Client: The target is the beta subunit of an aromatic-ring-hydroxylating dioxygenase from Gammaproteobacteria.

Target sequence: MNQAQAEAFLFREVRLLDQRKFRDWRQLLTDDAIYWVPNGDADGDPQLHCSIVYATPSMVEDRLDRAESPFYWVGDPPIRSVHTVSNVLLERADGDSADIACNRVIYLYRENDQRRDQVLEVLPAQCEYRLQRHGDQWRIAHKKVALLNSDGLVPLLPPII

Starting binder sequence: MELLHEVDNFEFYLDGDYVVLFQKGYSKDKPLNKVTVKEFLKDPHALQLYFPNGYEKIKERFQ

The predicted pose of the binder on its target:
Amino acid sequence: MNQAQAEAFLFREVRLLDQRKFRDWRQLLTDDAIYWVPNGDADGDPQLHCSIVYATPSMVEDRLDRAESPFYWVGDPPIRSVHTVSNVLLERADGDSADIACNRVIYLYRENDQRRDQVLEVLPAQCEYRLQRHGDQWRIAHKKVALLNSDGLVPLLPPII
Amino acid sequence: MELLHEVDNFEFYLDGDYVVLFQKGYSKDKPLNKVTVKEFLKDPHALQLYFPNGYEKIKERFQ
């Protein structure tokens, strides 16, 4: 994997998220993948501390099932997002694996009624990926999204960010 | 509400038939999530927070 391929992968990934194609995003995961959104110290041990998300592929599927359930009590309308991706660093690559770091700014918007102010939330993050080659495709073996405010108030998030 | 468990910045309360999740230092007017006790006992991730310890301790409160 080269720099241009790393950027193209990340741009494709966030386009899926912004289009709310979360089931298509799930198909990017390897069988043993981890999707991690830490709470507090981004270098902490997820086996010792809470995480906003710490999910295997099956837990991602459960997360999506809950989000789609007609019995899930939801106080808010669907969240729309725009991701920006910057500072893409291909830190290590070989024929079969790659480590990528990047920054994101995640813009979240809740479609709200006229009784509340519109809230546009801005979530800067440092992201780390491990990708693995699977035939002609690259898949996510590890995705870490370390929100800048990860030790603050946990916001309402889309199922996948 | 009865405190069931706390870990890191999170607190779990029993409120009627619900397990309710709060974040310490923020208002108790808006929980992060809540689920029925029945759902919580079926699914350790029903509150959609990953917490590595305490699920079995919470379950014991309902035996």
């Amino acid at each position: 994997m080269n720099q241009a391929q790393a950027e193209a992968f990340l741009f494709r990934e966030v386009r899926l998220l912004d289009q709310r194609k979360f089931r298509d995003w799930r198909q990017l995961l390897t069988d043993d993948a981890i999707y991690w959104v830490p709470n507090g110290d981004a270098d902490g041990d997820p086996q010792l501390h809470c995480s906003i998300v710490y999910a295997t592929p099956s837990m991602v599927e459960d997360r999506l099932d809950r989000a789609e359930s007609p019995f899930y009590w939801v106080g808010d309308p669907p969240i729309r997002s725009v991701h920006t991706v910057s500072n893409v660093l291909l830190e290590r690559a070989d024929g079969d694996s790659a480590d990528i770091a990047c920054n994101r700014v995640i813009y979240l918007y809740r479609e709200n009624d006229q009784r509340r102010d519109q809230v546009l939330e801005v979530l800067p993050a440092q992201c780390e990926y491990r990708l693995q080659r699977h035939g002609d495709q690259w898949r996510i073996a590890h995705k870490k999204v370390a929100l800048l405010n990860s030790d603050g108030l946990v916001p309402l998030l889309p199922p996948i960010i | 509400m009865e405190l069931l468990h706390e870990v890191d910045n999170f607190e779990f309360y029993l409120d009627g038939d619900y397990v309710v999740l709060f974040q310490k230092g923020y208002s108790k007017d808006k929980p992060l999530n809540k689920v029925t006790v029945k759902e919580f006992l079926k699914d350790p991730h029903a509150l959609q927070l990953y917490f590595p310890n305490g699920y079995e301790k919470i379950k014991e409160r309902f035996q």

Consultant: Every structure and outcome here is computed rather than measured.

Client: I'm planning to introduce H45R into the binder. What happens to binding?

Consultant: Predicted binding decreases. The binder's His45 rests against the target's Met59, and with a longer, charged arginine there, the complex is no longer modelled reliably. The starting design remains the running best.

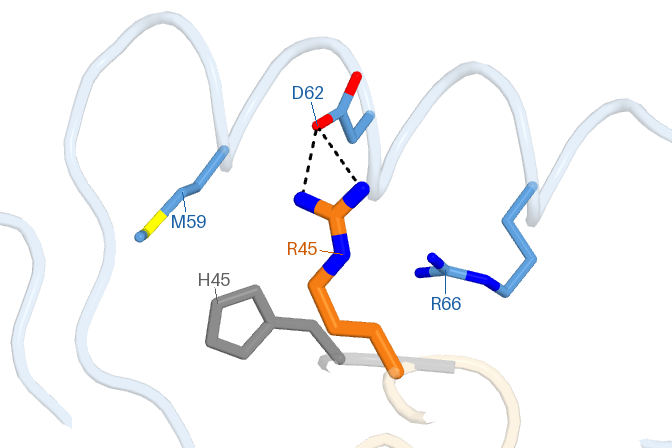
H45R near target Met59, Asp62 and Arg66, with the old side chain gray, the new one orange and target residues blue. Here and below, any dashes link polar atoms that lie close in one sampled model; a bond that most other predictions lack is treated as absent in the text.

Client: Is binding impaired by H45F+Y50S?

Consultant: Yes, severely, in the prediction. The binder's Tyr50 pairs backbone to backbone with target Ser51 and lies against Ser51 and Tyr54. Serine removes that ring while phenylalanine alters the contact with target Met59. No dependable binding arrangement emerges, and either mutation could be responsible.

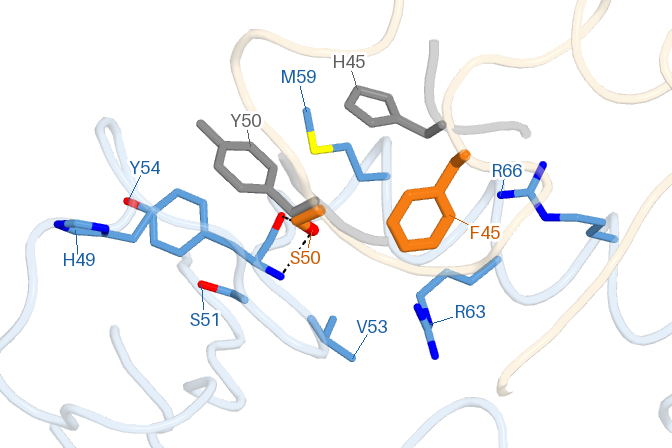
H45F+Y50S, with target Ser51, Tyr54 and Met59.

Client: Evaluate the effect of Y26Q on affinity for the target.

Consultant: Computed affinity decreases. The binder's loop residue Tyr26 covers target Leu153 and hydrogen-bonds to its backbone. Glutamine keeps no lasting contact, and binder Phe10 also loses target Val154. A broad ring probably suits this leucine better than a flexible amide.

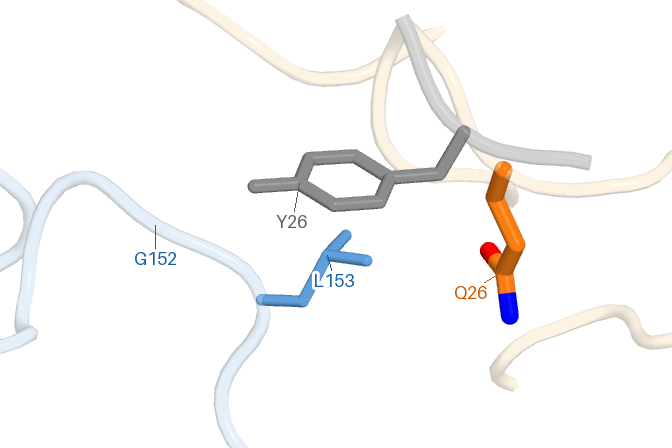
Y26Q beside target Gly152 and Leu153.

Client: Should V7A+D8S go into the affinity-maturation round?

Consultant: No; it is predicted to undermine binding badly. Val7, on the binder's first strand, touches target Cys50, while Asp8 hydrogen-bonds to target His49 and the Cys50 backbone. The shorter pair yields no convincing complex, perhaps because it cannot reach that loop.

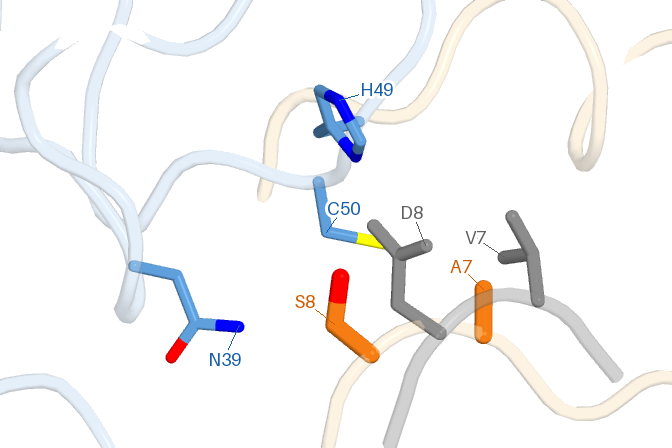
V7A+D8S, with target Asn39, His49 and Cys50.

Client: True or false: the F10L+Y50M variant binds less tightly than the running best.

Consultant: True, it is expected to bind far less tightly. Phe10, on the binder's second strand, sits against target Asn39, Cys50 and Val154. Both replacements are hydrophobic, yet the binder's placement becomes uncertain. Flat aromatic shape may matter at one or both positions.

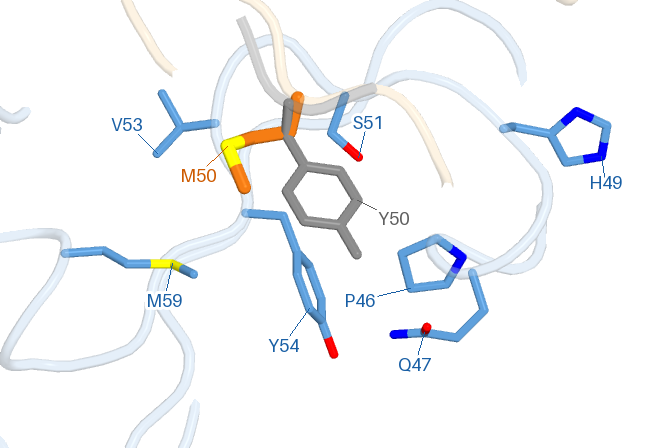
The Y50M part of F10L+Y50M, near target Ser51, Val53 and Tyr54.

Client: My colleague thinks D8W+Y50R binds more poorly than the running best. Is that so?

Consultant: The prediction agrees, by a wide margin. Tryptophan replaces the small acid bonded to target His49, and arginine puts a charge where a ring met target Tyr54. With no credible complex to inspect, I can't separate their effects.

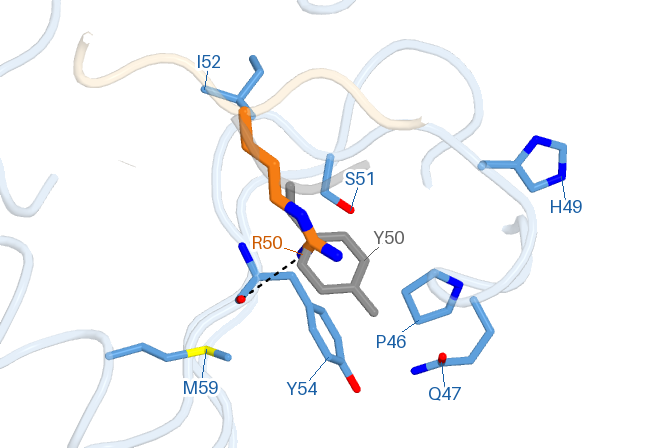
The Y50R part of D8W+Y50R, near target His49, Ser51 and Tyr54.

Client: What happens to binding if I introduce Q23R+H45R?

Consultant: Predicted binding increases, and this becomes the running best. On the binder's third strand, Gln23 hydrogen-bonds to the backbone of target Gly152 and Val154. Arg23 instead bonds to target Asn39 and the backbone of Ser150, Asp151 and Gly152, fitting arginine's ability to donate hydrogen bonds in several directions. Arg45 trades target Met59 for a salt bridge with Asp62, despite the like-charged Arg66 nearby.

Binder Lys30 and Leu32 now reach target Leu153, and Gln48 meets Ile52, although Tyr26 loses its hydrogen bond and Phe10 loses Val154. Since H45R alone ranks worse, I infer that Arg23 supplies the gain or enables Arg45 to contribute.

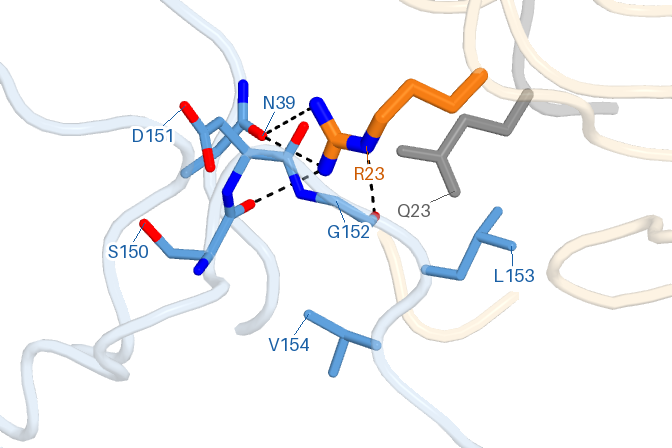
The Q23R part of Q23R+H45R, with target Asn39, Ser150, Asp151 and Gly152.

Client: Does L41Y+A46F impair binding?

Consultant: Yes, it is predicted to impair it greatly. Leu41, in the binder's first helix, has no persistent target contact, while Ala46 nestles against target Arg66. The variant has no trustworthy docked structure. The added bulk might crowd the interface or disturb the binder's fold.

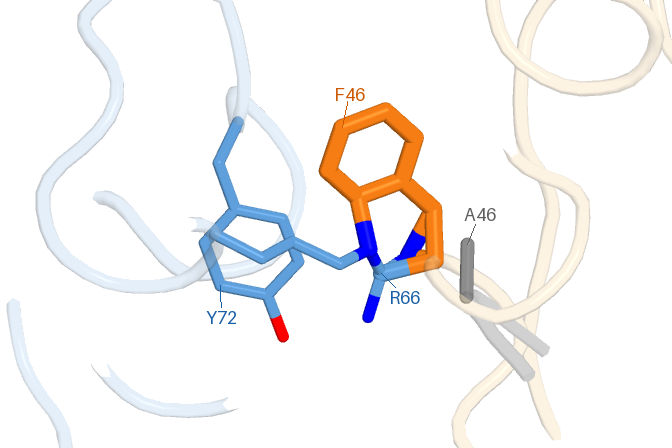
The A46F part of L41Y+A46F, near target Arg66 and Tyr72.

Client: How do you evaluate the effect of E56K on affinity?

Consultant: There is no discernible effect on predicted affinity. Neither residue engages the target from this spot in the binder's second helix, which probably explains why the charge reversal is tolerated. Binder Pro52 picks up target Cys50, but the running best is unchanged.

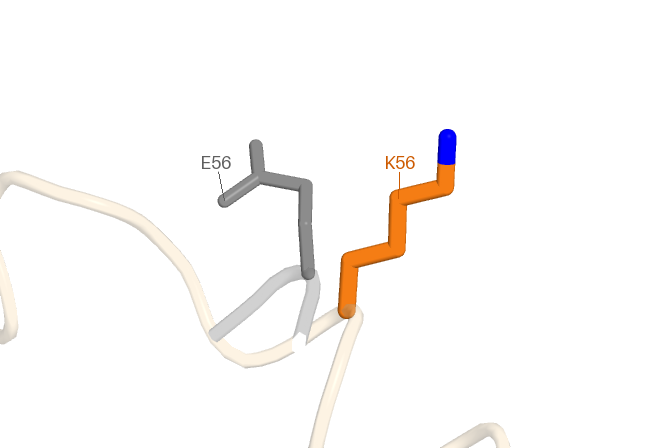
E56K, with no target residue close enough to be drawn.

Client: Does F10Y belong in the maturation round?

Consultant: No; modelled binding drops sharply. Tyrosine keeps the contacts with target Asn39 and Cys50, and both it and binder Asn9 gain hydrogen bonds to Asn39. However, binder Arg23 loses its bond to the Asp151 backbone, Leu32 loses Leu153, and Gln48 loses Ile52. Accommodating the hydroxyl may shift the binder, so a new hydrogen bond need not be a net gain.

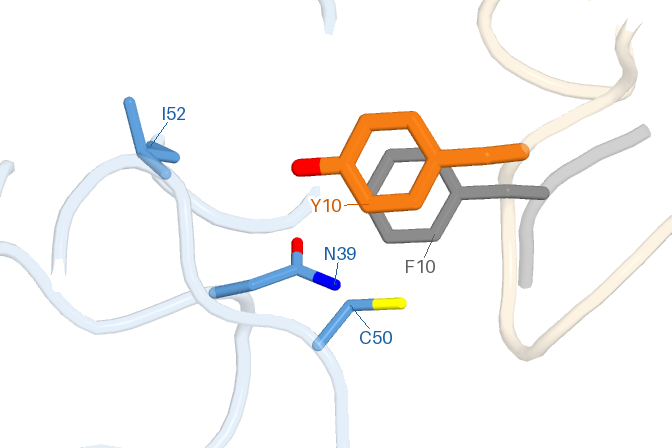
F10Y among target Asn39, Cys50 and Ile52.

Client: True or false: R23L+K30R binds less tightly than the running best.

Consultant: True, much less tightly by the prediction. Leucine's side chain cannot make Arg23's hydrogen bonds, and arginine alters the binder's Lys30 contact with target Leu153. No well-defined complex results. I suspect the lost bonds, but this step doesn't isolate them.

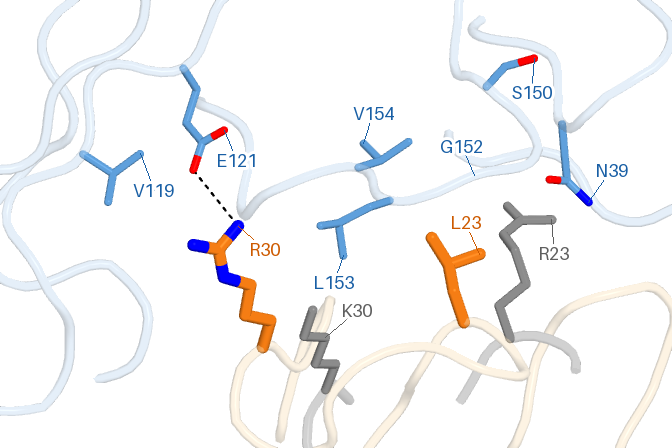
R23L+K30R, with target Asn39, Ser150, Gly152 and Leu153.

Client: Is my colleague correct that V7A+F10Y binds more poorly than the running best?

Consultant: Yes, it is computed to bind far more poorly. Both binder positions border target Cys50, and the variant finds no reliable fit. F10Y is already damaging alone, so this says little about Ala7 beyond its failure to compensate.

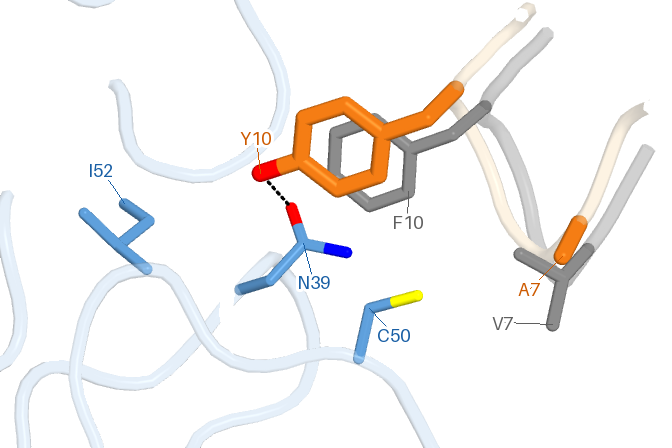
V7A+F10Y near target Asn39, Cys50 and Ile52.

Client: I'm planning on F51M. What happens to binding?

Consultant: It is predicted to increase, making this the running best. Methionine keeps the binder loop's contact with target Cys50, and neighbouring Pro52 now touches Cys50 too. A flexible side chain may fit more snugly than a ring. Still, E56K brings the same proline contact without benefit, so the contacts don't fully explain the gain.

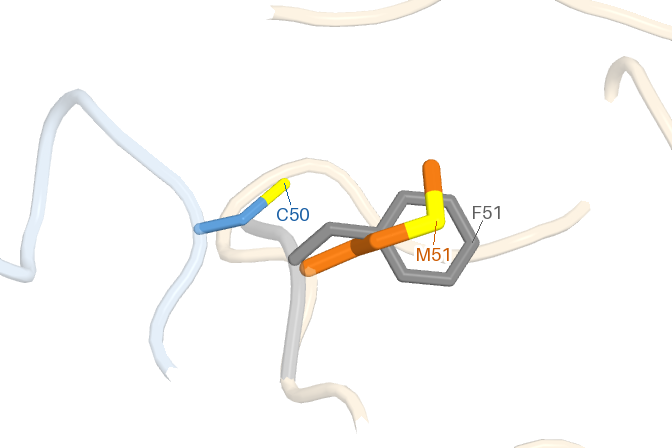
F51M beside target Cys50.

Client: Is binding impaired by P52Y?

Consultant: Yes, heavily, according to the prediction. The binder's Pro52 lies along the target loop from Gln47 to Cys50, whereas tyrosine retains only Gln47. Binder Arg45 loses its salt bridge, and Gln48 loses Ile52 and its bond to the Pro155 backbone. Proline's compact, rigid ring probably holds the binder's loop in register.

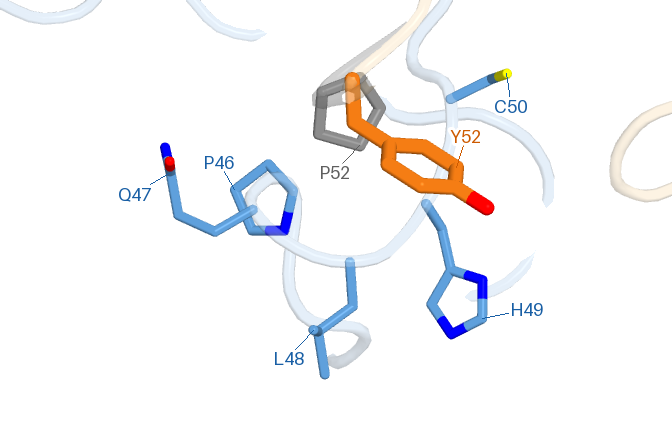
P52Y along target Gln47, Leu48, His49 and Cys50.

Client: Evaluate what V19L+Y50S does to affinity.

Consultant: Predicted affinity decreases steeply. Binder position 19, on the third strand, stays clear of the target. Ser50 keeps the backbone pairing with target Ser51, touches Val53 and Tyr54, and adds a bond to the Tyr54 backbone; binder Asn9 also bonds to Asn39. But binder Gln48 loses target Ile52, Pro155 and Leu156. Either removing the ring or enlarging residue 19 could be displacing that loop.

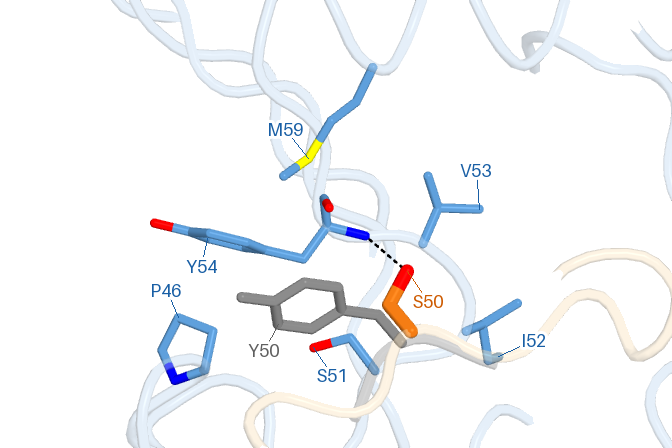
The Y50S part of V19L+Y50S, with target Ser51, Val53 and Tyr54.

Client: Should D8G+R45S go into the maturation round?

Consultant: No; it is expected to weaken binding greatly. Glycine removes the side chain that bonds to target His49, and serine cannot form the salt bridge with target Asp62. The modelled complex becomes unreliable, and either loss may contribute.

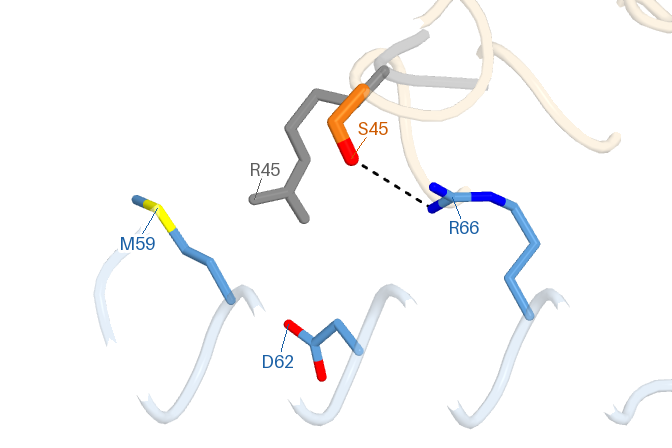
The R45S part of D8G+R45S, near target Met59, Asp62 and Arg66.

Client: Which design is best overall?

Consultant: The one carrying Q23R+H45R+F51M, which has a confidently modelled interface and is predicted to bind far better than the start.

Its sequence is: MELLHEVDNFEFYLDGDYVVLFRKGYSKDKPLNKVTVKEFLKDPRALQLYMPNGYEKIKERFQ

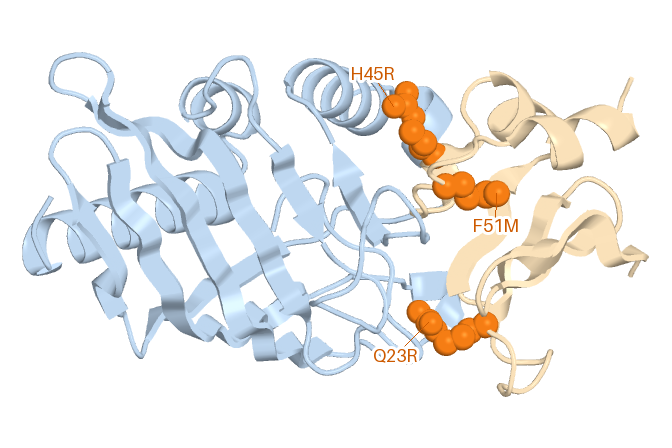
The final complex, with the target pale blue, the binder pale orange and the side chains changed from the start as orange spheres.

Client: What does this target want from a binder?

Consultant: Around target Cys50, the predictions favor close nonpolar packing from binder Val7, Phe10, Leu49, Met51 and Pro52, flanked by Asp8 bonding to His49 and Tyr50 pairing with Ser51. At the target's Ser150 to Leu157 loop, they favor a long hydrogen-bond donor in Arg23, a ring in Tyr26, and Gln48 bonding to the backbone, with Lys30 and Leu32 against Leu153. Along the target's helix they favor complementary charges: binder Asp43 facing Arg66 and, alongside Arg23, Arg45 facing Asp62.

They disfavor tyrosine at binder position 10 or 52, glutamine at 26, and Arg45 without Arg23. Replacing Val7, Asp8 or Tyr50, or enlarging Ala46, also looks risky, though that evidence comes only from paired mutations.